Nanobody design against an inovirus Gp2 family protein

The target was an inovirus Gp2 family protein from Enterobacterales, possibly a single domain of it: MKLNMNHGLLNKYHLNRFEEVIQRMLKDTSRVMAFRLDLRLPDGELDIDKDSAVITRFFASLRAQIKAHERNNRKRGIRVYPCNLQYLWVREFGLEKNKKHYHLLILVNKDAYYSPGDISGKLDTKKGVLTLMAIKAWLRALKLSDESYRSLVYLPSAYYHINKQQGFNSQAYRDLIYHTSYMAKLATKSSEDGERNFGCSQK

The starting nanobody, numbered sequentially along its chain like the target, was: QVQLVESGGGLVRTGGSLRLSCAASGSDPNIDEVKWYRQAPGLQREWIATIAFPGFTKYASSVEGRFTGSRENEETVYLYLNNLEPEDTAVYYCEVRLRRSFETYWGQGTQVTVSS

The predicted pose of the binder on its target:
Amino acid sequence: MKLNMNHGLLNKYHLNRFEEVIQRMLKDTSRVMAFRLDLRLPDGELDIDKDSAVITRFFASLRAQIKAHERNNRKRGIRVYPCNLQYLWVREFGLEKNKKHYHLLILVNKDAYYSPGDISGKLDTKKGVLTLMAIKAWLRALKLSDESYRSLVYLPSAYYHINKQQGFNSQAYRDLIYHTSYMAKLATKSSEDGERNFGCSQK
Amino acid sequence: QVQLVESGGGLVRTGGSLRLSCAASGSDPNIDEVKWYRQAPGLQREWIATIAFPGFTKYASSVEGRFTGSRENEETVYLYLNNLEPEDTAVYYCEVRLRRSFETYWGQGTQVTVSS
Repeated sequence: MKLNMNHGLLNKYHLNRFEEVIQRMLKDTSRVMAFRLDLRLPDGELDIDKDSAVITRFFASLRAQIKAHERNNRKRGIRVYPCNLQYLWVREFGLEKNKKHYHLLILVNKDAYYSPGDISGKLDTKKGVLTLMAIKAWLRALKLSDESYRSLVYLPSAYYHINKQQGFNSQAYRDLIYHTSYMAKLATKSSEDGERNFGCSQK
Repeated sequence: QVQLVESGGGLVRTGGSLRLSCAASGSDPNIDEVKWYRQAPGLQREWIATIAFPGFTKYASSVEGRFTGSRENEETVYLYLNNLEPEDTAVYYCEVRLRRSFETYWGQGTQVTVSS
């Protein structure tokens, strides 16, 4: 298994925490879709720059939208596969403006969401497109109503399909672990404002 | 400051091969993903390939099977062009997104010319 080259004790602690999330997901879910999101703040010096709860509100909103979509599908007689949402995040500060931003890894049941979906579509959560829900969740977390701010959410092109049966031997799993090793390295940077630089979903 | 350098273009005969390079330099220039485009004279710019960290690749149908992208390291991505045809003649561009920046950067373009 190839890991990012940082071997410090703090880095190993973050790696263990992230591996627990992935292991928990694979224990409960035979087919997993994993993808990255990057979340940033709007330009300017704003009160929200100091808001330590934005990431918590983001995941609360995302989970609420997923639950609402599942409920609506049940009412319509559409088969519902549980999402089994798991996630991890790290916070980093941008070089030029020293603004915080978040790198996320999101894992869901592949039977519920085969891919992140098209990030360019109309912000209509009734369609059940995961990236559109994420955009709305971030705008709500930032208390922004203007949809022009949707560009604060970036969807990297890569996503992963991981099958429990193939386990640690798949290239997709090795790629995911390599990526999470890099994220764990980012989390080791000191927190100048006393806020956490990492987090993950609860058991 | 980030600089993006494309290289590897040139003149080649039909059936030939070239390796294009897209390299980022500057402060912390880790590449998150590269999208390759090409533009033939008089035509619109066409997406042809995406290479993303750590190993994701995707290709347009017009080049799939002939073009292969690879990530060399965190600063450099290659696009191997094989079995080139005159219709592949174009200026090839890379669009790079860096891991620590939400902005994208474009290269200057590199000319590929395929002769009969």

All structures and binding outcomes described here were predicted by computation, and none was measured.

The first variant changed Arg99 to Tyr in CDR3, and predicted binding improved greatly. The starting nanobody had not settled into any reliable orientation, so there were no old contacts to compare. The new tyrosine lay against the target's Arg36, His103, His179, Tyr182 and Leu186 and hydrogen bonded to His179. A flat ring with a polar tip plausibly suited this partly aromatic site better than a flexible cation placed near the target's own arginine. This became the working design.

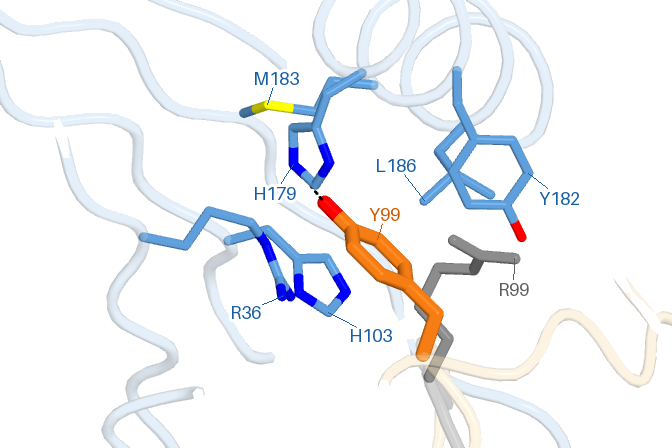
Arg99 to Tyr, with the old side chain in gray, the new one in orange, and target residues including Arg36, His179 and Tyr182 in blue. Throughout, dashed lines are the polar contacts of just the one model drawn; the description keeps to bonds found in a majority of the models.

Changing Asn30 to Val in CDR1 together with Glu103 to Phe in CDR3 improved predicted binding. Valine touched the target's Tyr182 as asparagine had, offering the ring a more hydrophobic partner, while neither residue at binder position 103 made a lasting contact. The contacts did not reveal which change mattered, and both were carried forward.

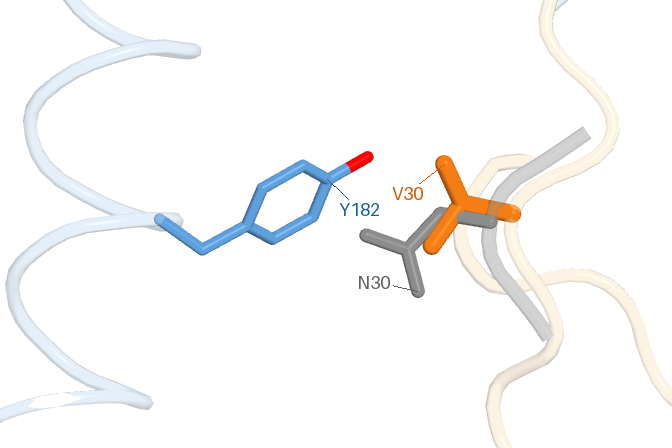
Asn30 to Val beside target Tyr182.

With Arg100 to Val in CDR3, predicted binding was reduced. The arginine had reached along the target's Glu92, Gly94 and Leu95, making a salt bridge to Glu92 and a main-chain hydrogen bond with Leu95. Valine only touched Leu95, and the binder's neighboring Tyr99 lost some of its packing. The long cationic side chain was apparently worth having despite the nearby positive charge of target Lys189, and it stayed.

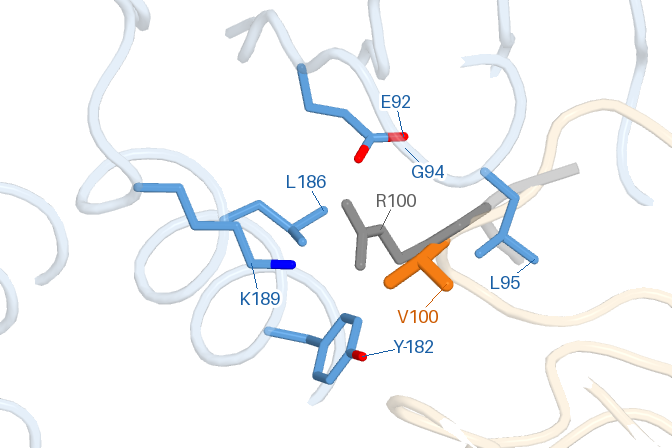
Arg100 to Val near target Glu92, Gly94, Leu95 and Lys189.

Arg97 to Ile, also in CDR3, reduced predicted binding. Isoleucine preserved the contact with the target's Tyr154 and removed a positive charge from beside its Arg36, but gave up the salt bridge to its Asp38. The binder's Phe102 also slipped off Tyr154. New hydrogen bonds from binder Asp28 and Asp32 did not compensate, which suggested that pairing with Asp38 outweighed the repulsion. Arg97 was retained.

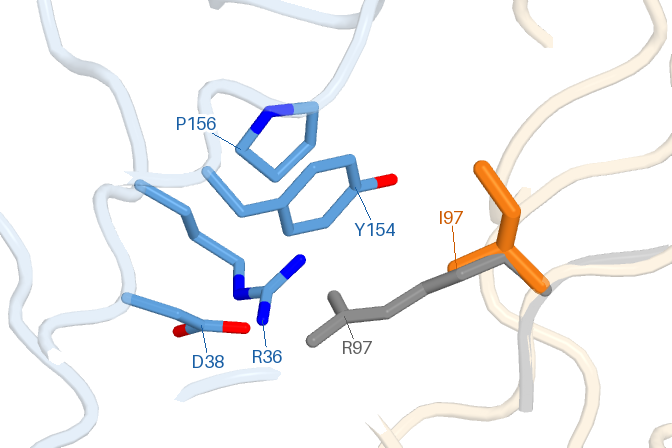
Arg97 to Ile with target Arg36, Asp38 and Tyr154.

The next variant combined Glu33 to Met in CDR1 with Tyr99 to Ile, and predicted binding was sharply reduced. The glutamate had hydrogen bonded to the target's Tyr154 and to both the side chain and backbone of its Ser157, whereas methionine found no stable partner. Isoleucine kept only Tyr182 from the tyrosine's broad footprint on the target, losing hydrogen bonds to Arg36 and His179. Either loss could have been costly, and the working design took neither change.

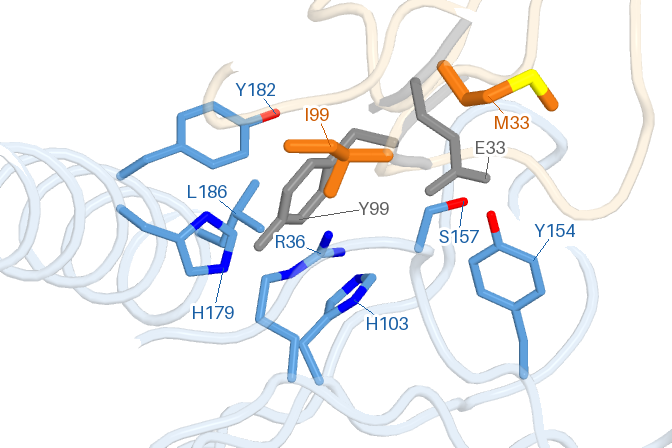
Tyr99 to Ile and Glu33 to Met, with target Arg36, Tyr154, Ser157, His179 and Tyr182.

In CDR2, Phe53 to Ala with Phe56 to Trp improved predicted binding. The phenylalanine at 53 had rested on Tyr178, His179 and Tyr182 of a target helix, while alanine touched Asp175 instead. Tryptophan kept the old contacts with target Ser157 and Ala158 and extended them to Tyr160. New hydrogen bonds also ran from the binder's backbone, at Ala52 to His179 and at Gly55 and Trp56 to Asp175. The loop seemed to have reseated against the helix, although the credit could not be divided between the changes. Both entered the working design.

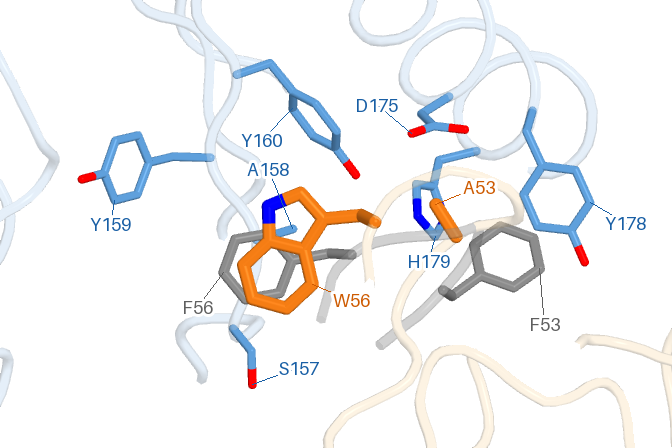
Phe56 to Trp and Phe53 to Ala among target Ser157, Ala158, Tyr160, Asp175, Tyr178 and His179.

Predicted binding was reduced by Pro54 to Phe in the same loop. Proline had touched only the target's Tyr178, and phenylalanine added Tyr160, Asp175 and His179. However, the backbone hydrogen bonds from binder Ala52 and Gly55 disappeared, as did the contact made by Ala53. The bulky ring probably displaced the loop, costing more than the extra packing returned, and proline remained.

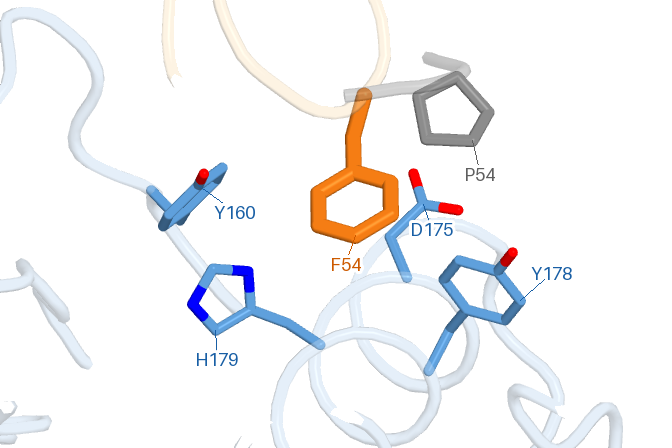
Pro54 to Phe with target Tyr160, Asp175, Tyr178 and His179.

Phe103 to Asn left predicted binding essentially unchanged. In the working design this phenylalanine had come to touch the target's Glu96, which asparagine did not. The salt bridge from binder Asp28 to target Lys189 was lost as well. Neither interaction appeared to carry much weight, and the change was not adopted.

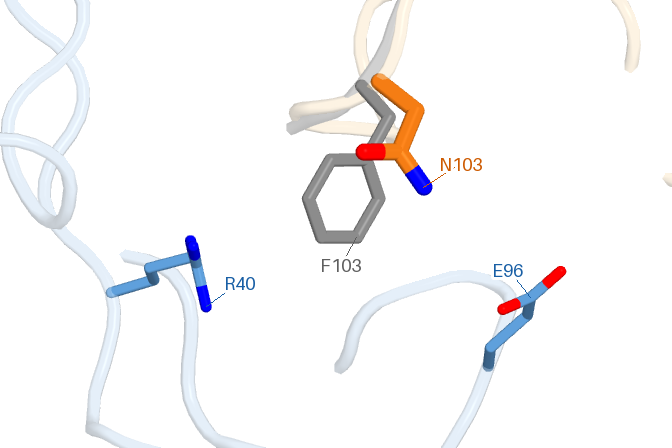
Phe103 to Asn near target Arg40 and Glu96.

When CDR3 was altered by Ser101 to Arg, predicted binding was about the same. Serine had hydrogen bonded to the target's Glu96, while arginine lay along Leu95 and Glu96 without forming a salt bridge. The binder's Phe103 gained a backbone hydrogen bond to Glu96, so one modest interaction seems to have replaced another. Serine was kept.

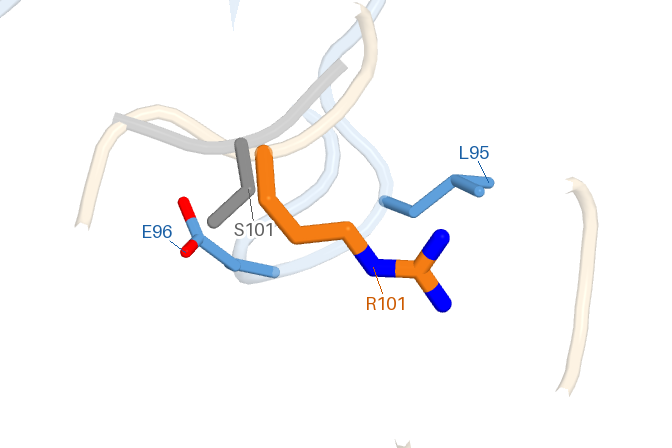
Ser101 to Arg beside target Leu95 and Glu96.

Pairing Ala52 to Gly with Gly55 to Asn in CDR2 also left predicted binding unchanged. Binder position 52 lost its backbone hydrogen bond to the target's His179, but Ala53 took it over. Asparagine hydrogen bonded to target Asp175 in place of the glycine backbone. The loop thus held the same polar partners by different means, which may explain the even result, and the working design stayed as it was.

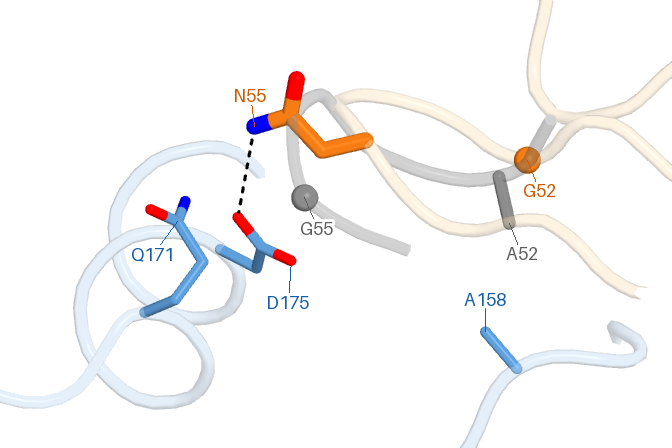
Gly55 to Asn and Ala52 to Gly, with target Ala158, Gln171 and Asp175.

For Ala53 to Met in CDR2 and Leu98 to Met in CDR3, predicted binding was again unchanged. Methionine at 53 exchanged the contact with target Asp175 for Tyr178, His179 and Tyr182, much as the original phenylalanine had been placed, and inherited the backbone bond to His179 from binder Ala52. At 98, both residues merely grazed target Leu95. Covering more of the helix brought no evident advantage, and neither change was kept.

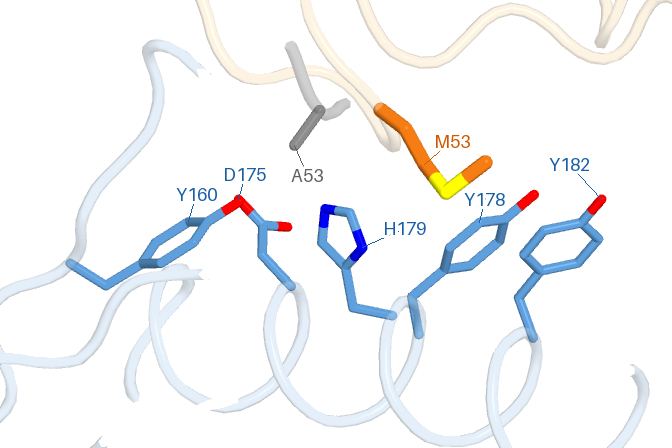
Ala53 to Met with target Asp175, Tyr178, His179 and Tyr182.

Glu33 to Leu, made alone, greatly reduced predicted binding. Leucine only brushed the target's Tyr154, Pro156 and Ser157, and all the glutamate's hydrogen bonds were gone. A hydroxyl-bearing tyrosine, a serine and an exposed backbone make good partners for a carboxylate, and neither leucine nor the earlier methionine could satisfy them in the same way. This variant showed that replacing Glu33 was enough for a large predicted loss, and the glutamate stayed.

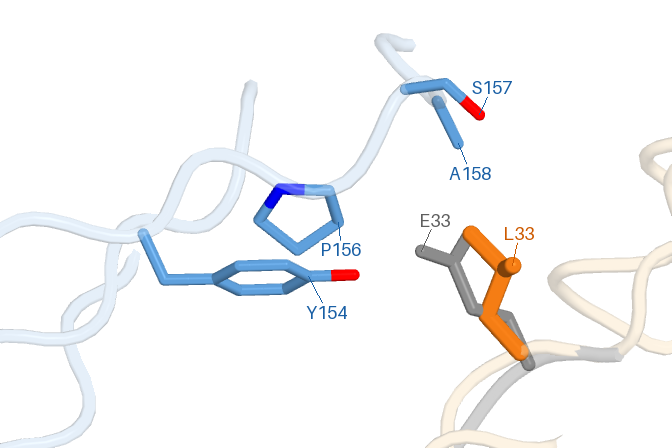
Glu33 to Leu against target Tyr154, Pro156 and Ser157.

Asp28 to Glu in CDR1, combined with Phe103 to Gly, gave unchanged predicted binding. The longer acid kept the salt bridge to the target's Lys189 but dropped the hydrogen bond to Tyr182, and glycine gave up the contact with Glu96. Elsewhere, binder Glu74 paired with target Lys185. As with asparagine, removing the ring at 103 appeared to be tolerated. The changes were set aside.

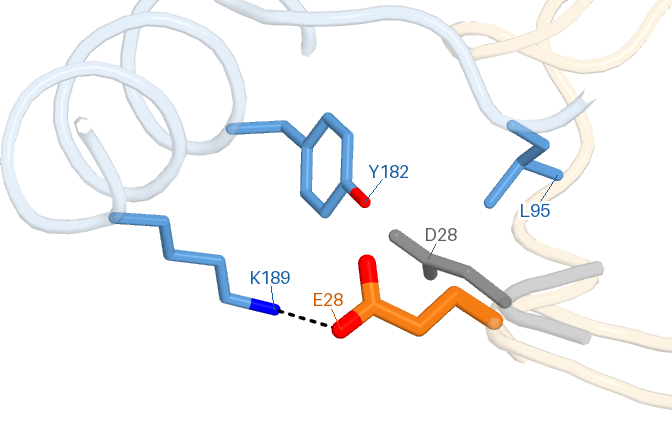
Asp28 to Glu near target Leu95, Tyr182 and Lys189.

A variant carrying Pro54 to Ala and Tyr99 to Arg had strongly reduced predicted binding. Alanine still touched the target's Tyr178 and added Asp175. Arginine remained against Tyr182 but hydrogen bonded to Tyr178 instead of His179, and the binder's Asp28 and Val30 lost their hold on the target. Given the first variant, the return to arginine was the likelier cause, though a cost from losing proline could not be excluded. Both changes were discarded.

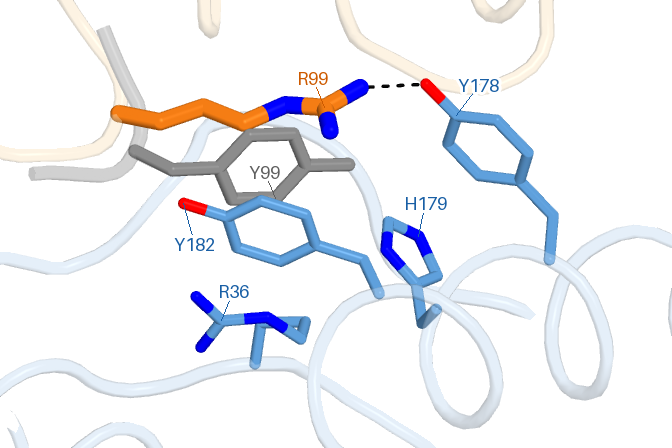
Tyr99 to Arg with target Arg36, Tyr178, His179 and Tyr182.

Changing Phe102 to Pro in CDR3 reduced predicted binding. The phenylalanine had nestled among the target's Asp38, Leu39, Arg40, His101, Leu152, Val153 and Tyr154, mostly strand residues. Proline reached only Arg40 and His101, and the adjacent binder Ser101 lost its hydrogen bond to target Glu96. Proline was probably too small to fill the site and may also have constrained the loop, so phenylalanine was retained.

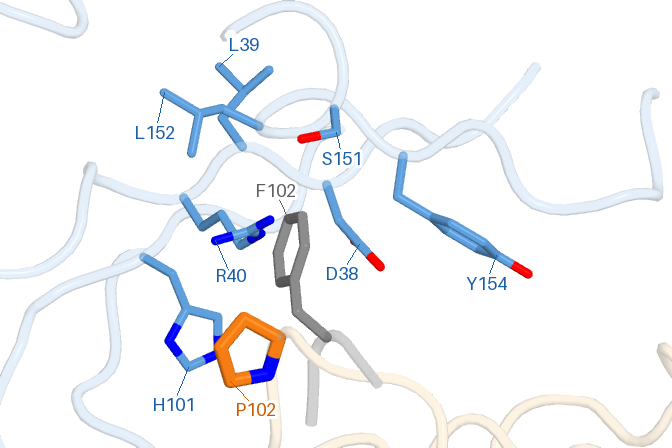
Phe102 to Pro among target Asp38, Leu39, Arg40, His101, Leu152 and Tyr154.

With Leu98 to Val and Tyr99 to His, predicted binding was heavily reduced. Valine lost only a glancing contact with the target's Leu95. Histidine stayed against target Tyr182 but made no hydrogen bond to His179, and the binder's Asp28, Val30 and Asp32 lost interactions too. The changes were not separated, but histidine, isoleucine and arginine at 99 had all missed His179 in variants that fared badly, suggesting that tyrosine's ring and hydroxyl reach were needed together. Neither change was taken up.

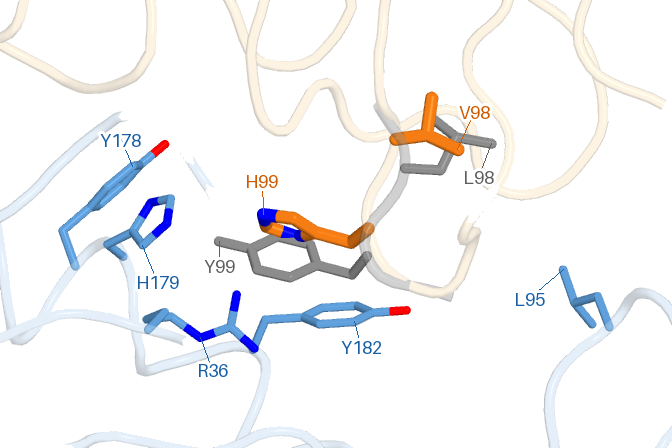
Tyr99 to His and Leu98 to Val, with target Arg36, Leu95, His179 and Tyr182.

The best design overall was therefore the working design carrying Asn30 to Val, Phe53 to Ala, Phe56 to Trp, Arg99 to Tyr and Glu103 to Phe. Its interface was modelled with confidence, and its predicted binding was greatly improved over the start.

Its sequence was: QVQLVESGGGLVRTGGSLRLSCAASGSDPVIDEVKWYRQAPGLQREWIATIAAPGWTKYASSVEGRFTGSRENEETVYLYLNNLEPEDTAVYYCEVRLYRSFFTYWGQGTQVTVSS

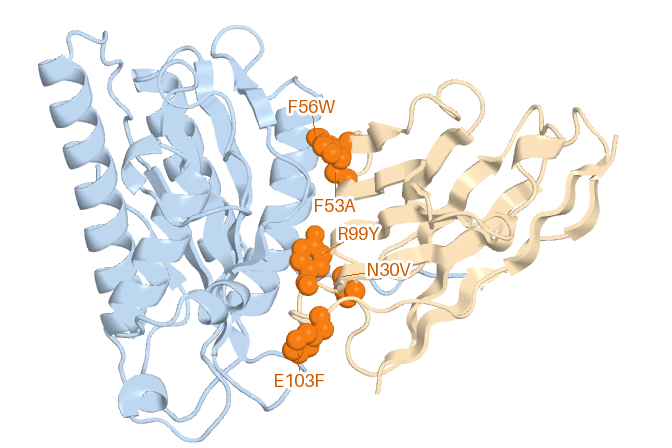
The whole final complex, with the target in pale blue, the binder in pale orange and the side chains that differ from the start as orange spheres.

For this target, the predictions favored above all a tyrosine at binder position 99, lying against target Tyr182 and bonding to His179, and a glutamate at 33, accepting hydrogen bonds from target Tyr154 and Ser157. They also favored arginines at 97 and 100 to pair with the target's Asp38 and Glu92, and a large aromatic side chain at 102 to fill the site between its Arg40, His101 and Tyr154. CDR2 did best with its backbone close to target Asp175 and His179, proline at 54, and the combination of Ala53 and Trp56. Binder positions 28, 52, 53, 55, 101 and 103 tolerated alternatives without predicted gain. The changes to avoid were nonpolar replacements at 33, 97 or 100, loss of the tyrosine at 99, proline at 102, and added bulk at 54 that cost the loop its backbone hydrogen bonds.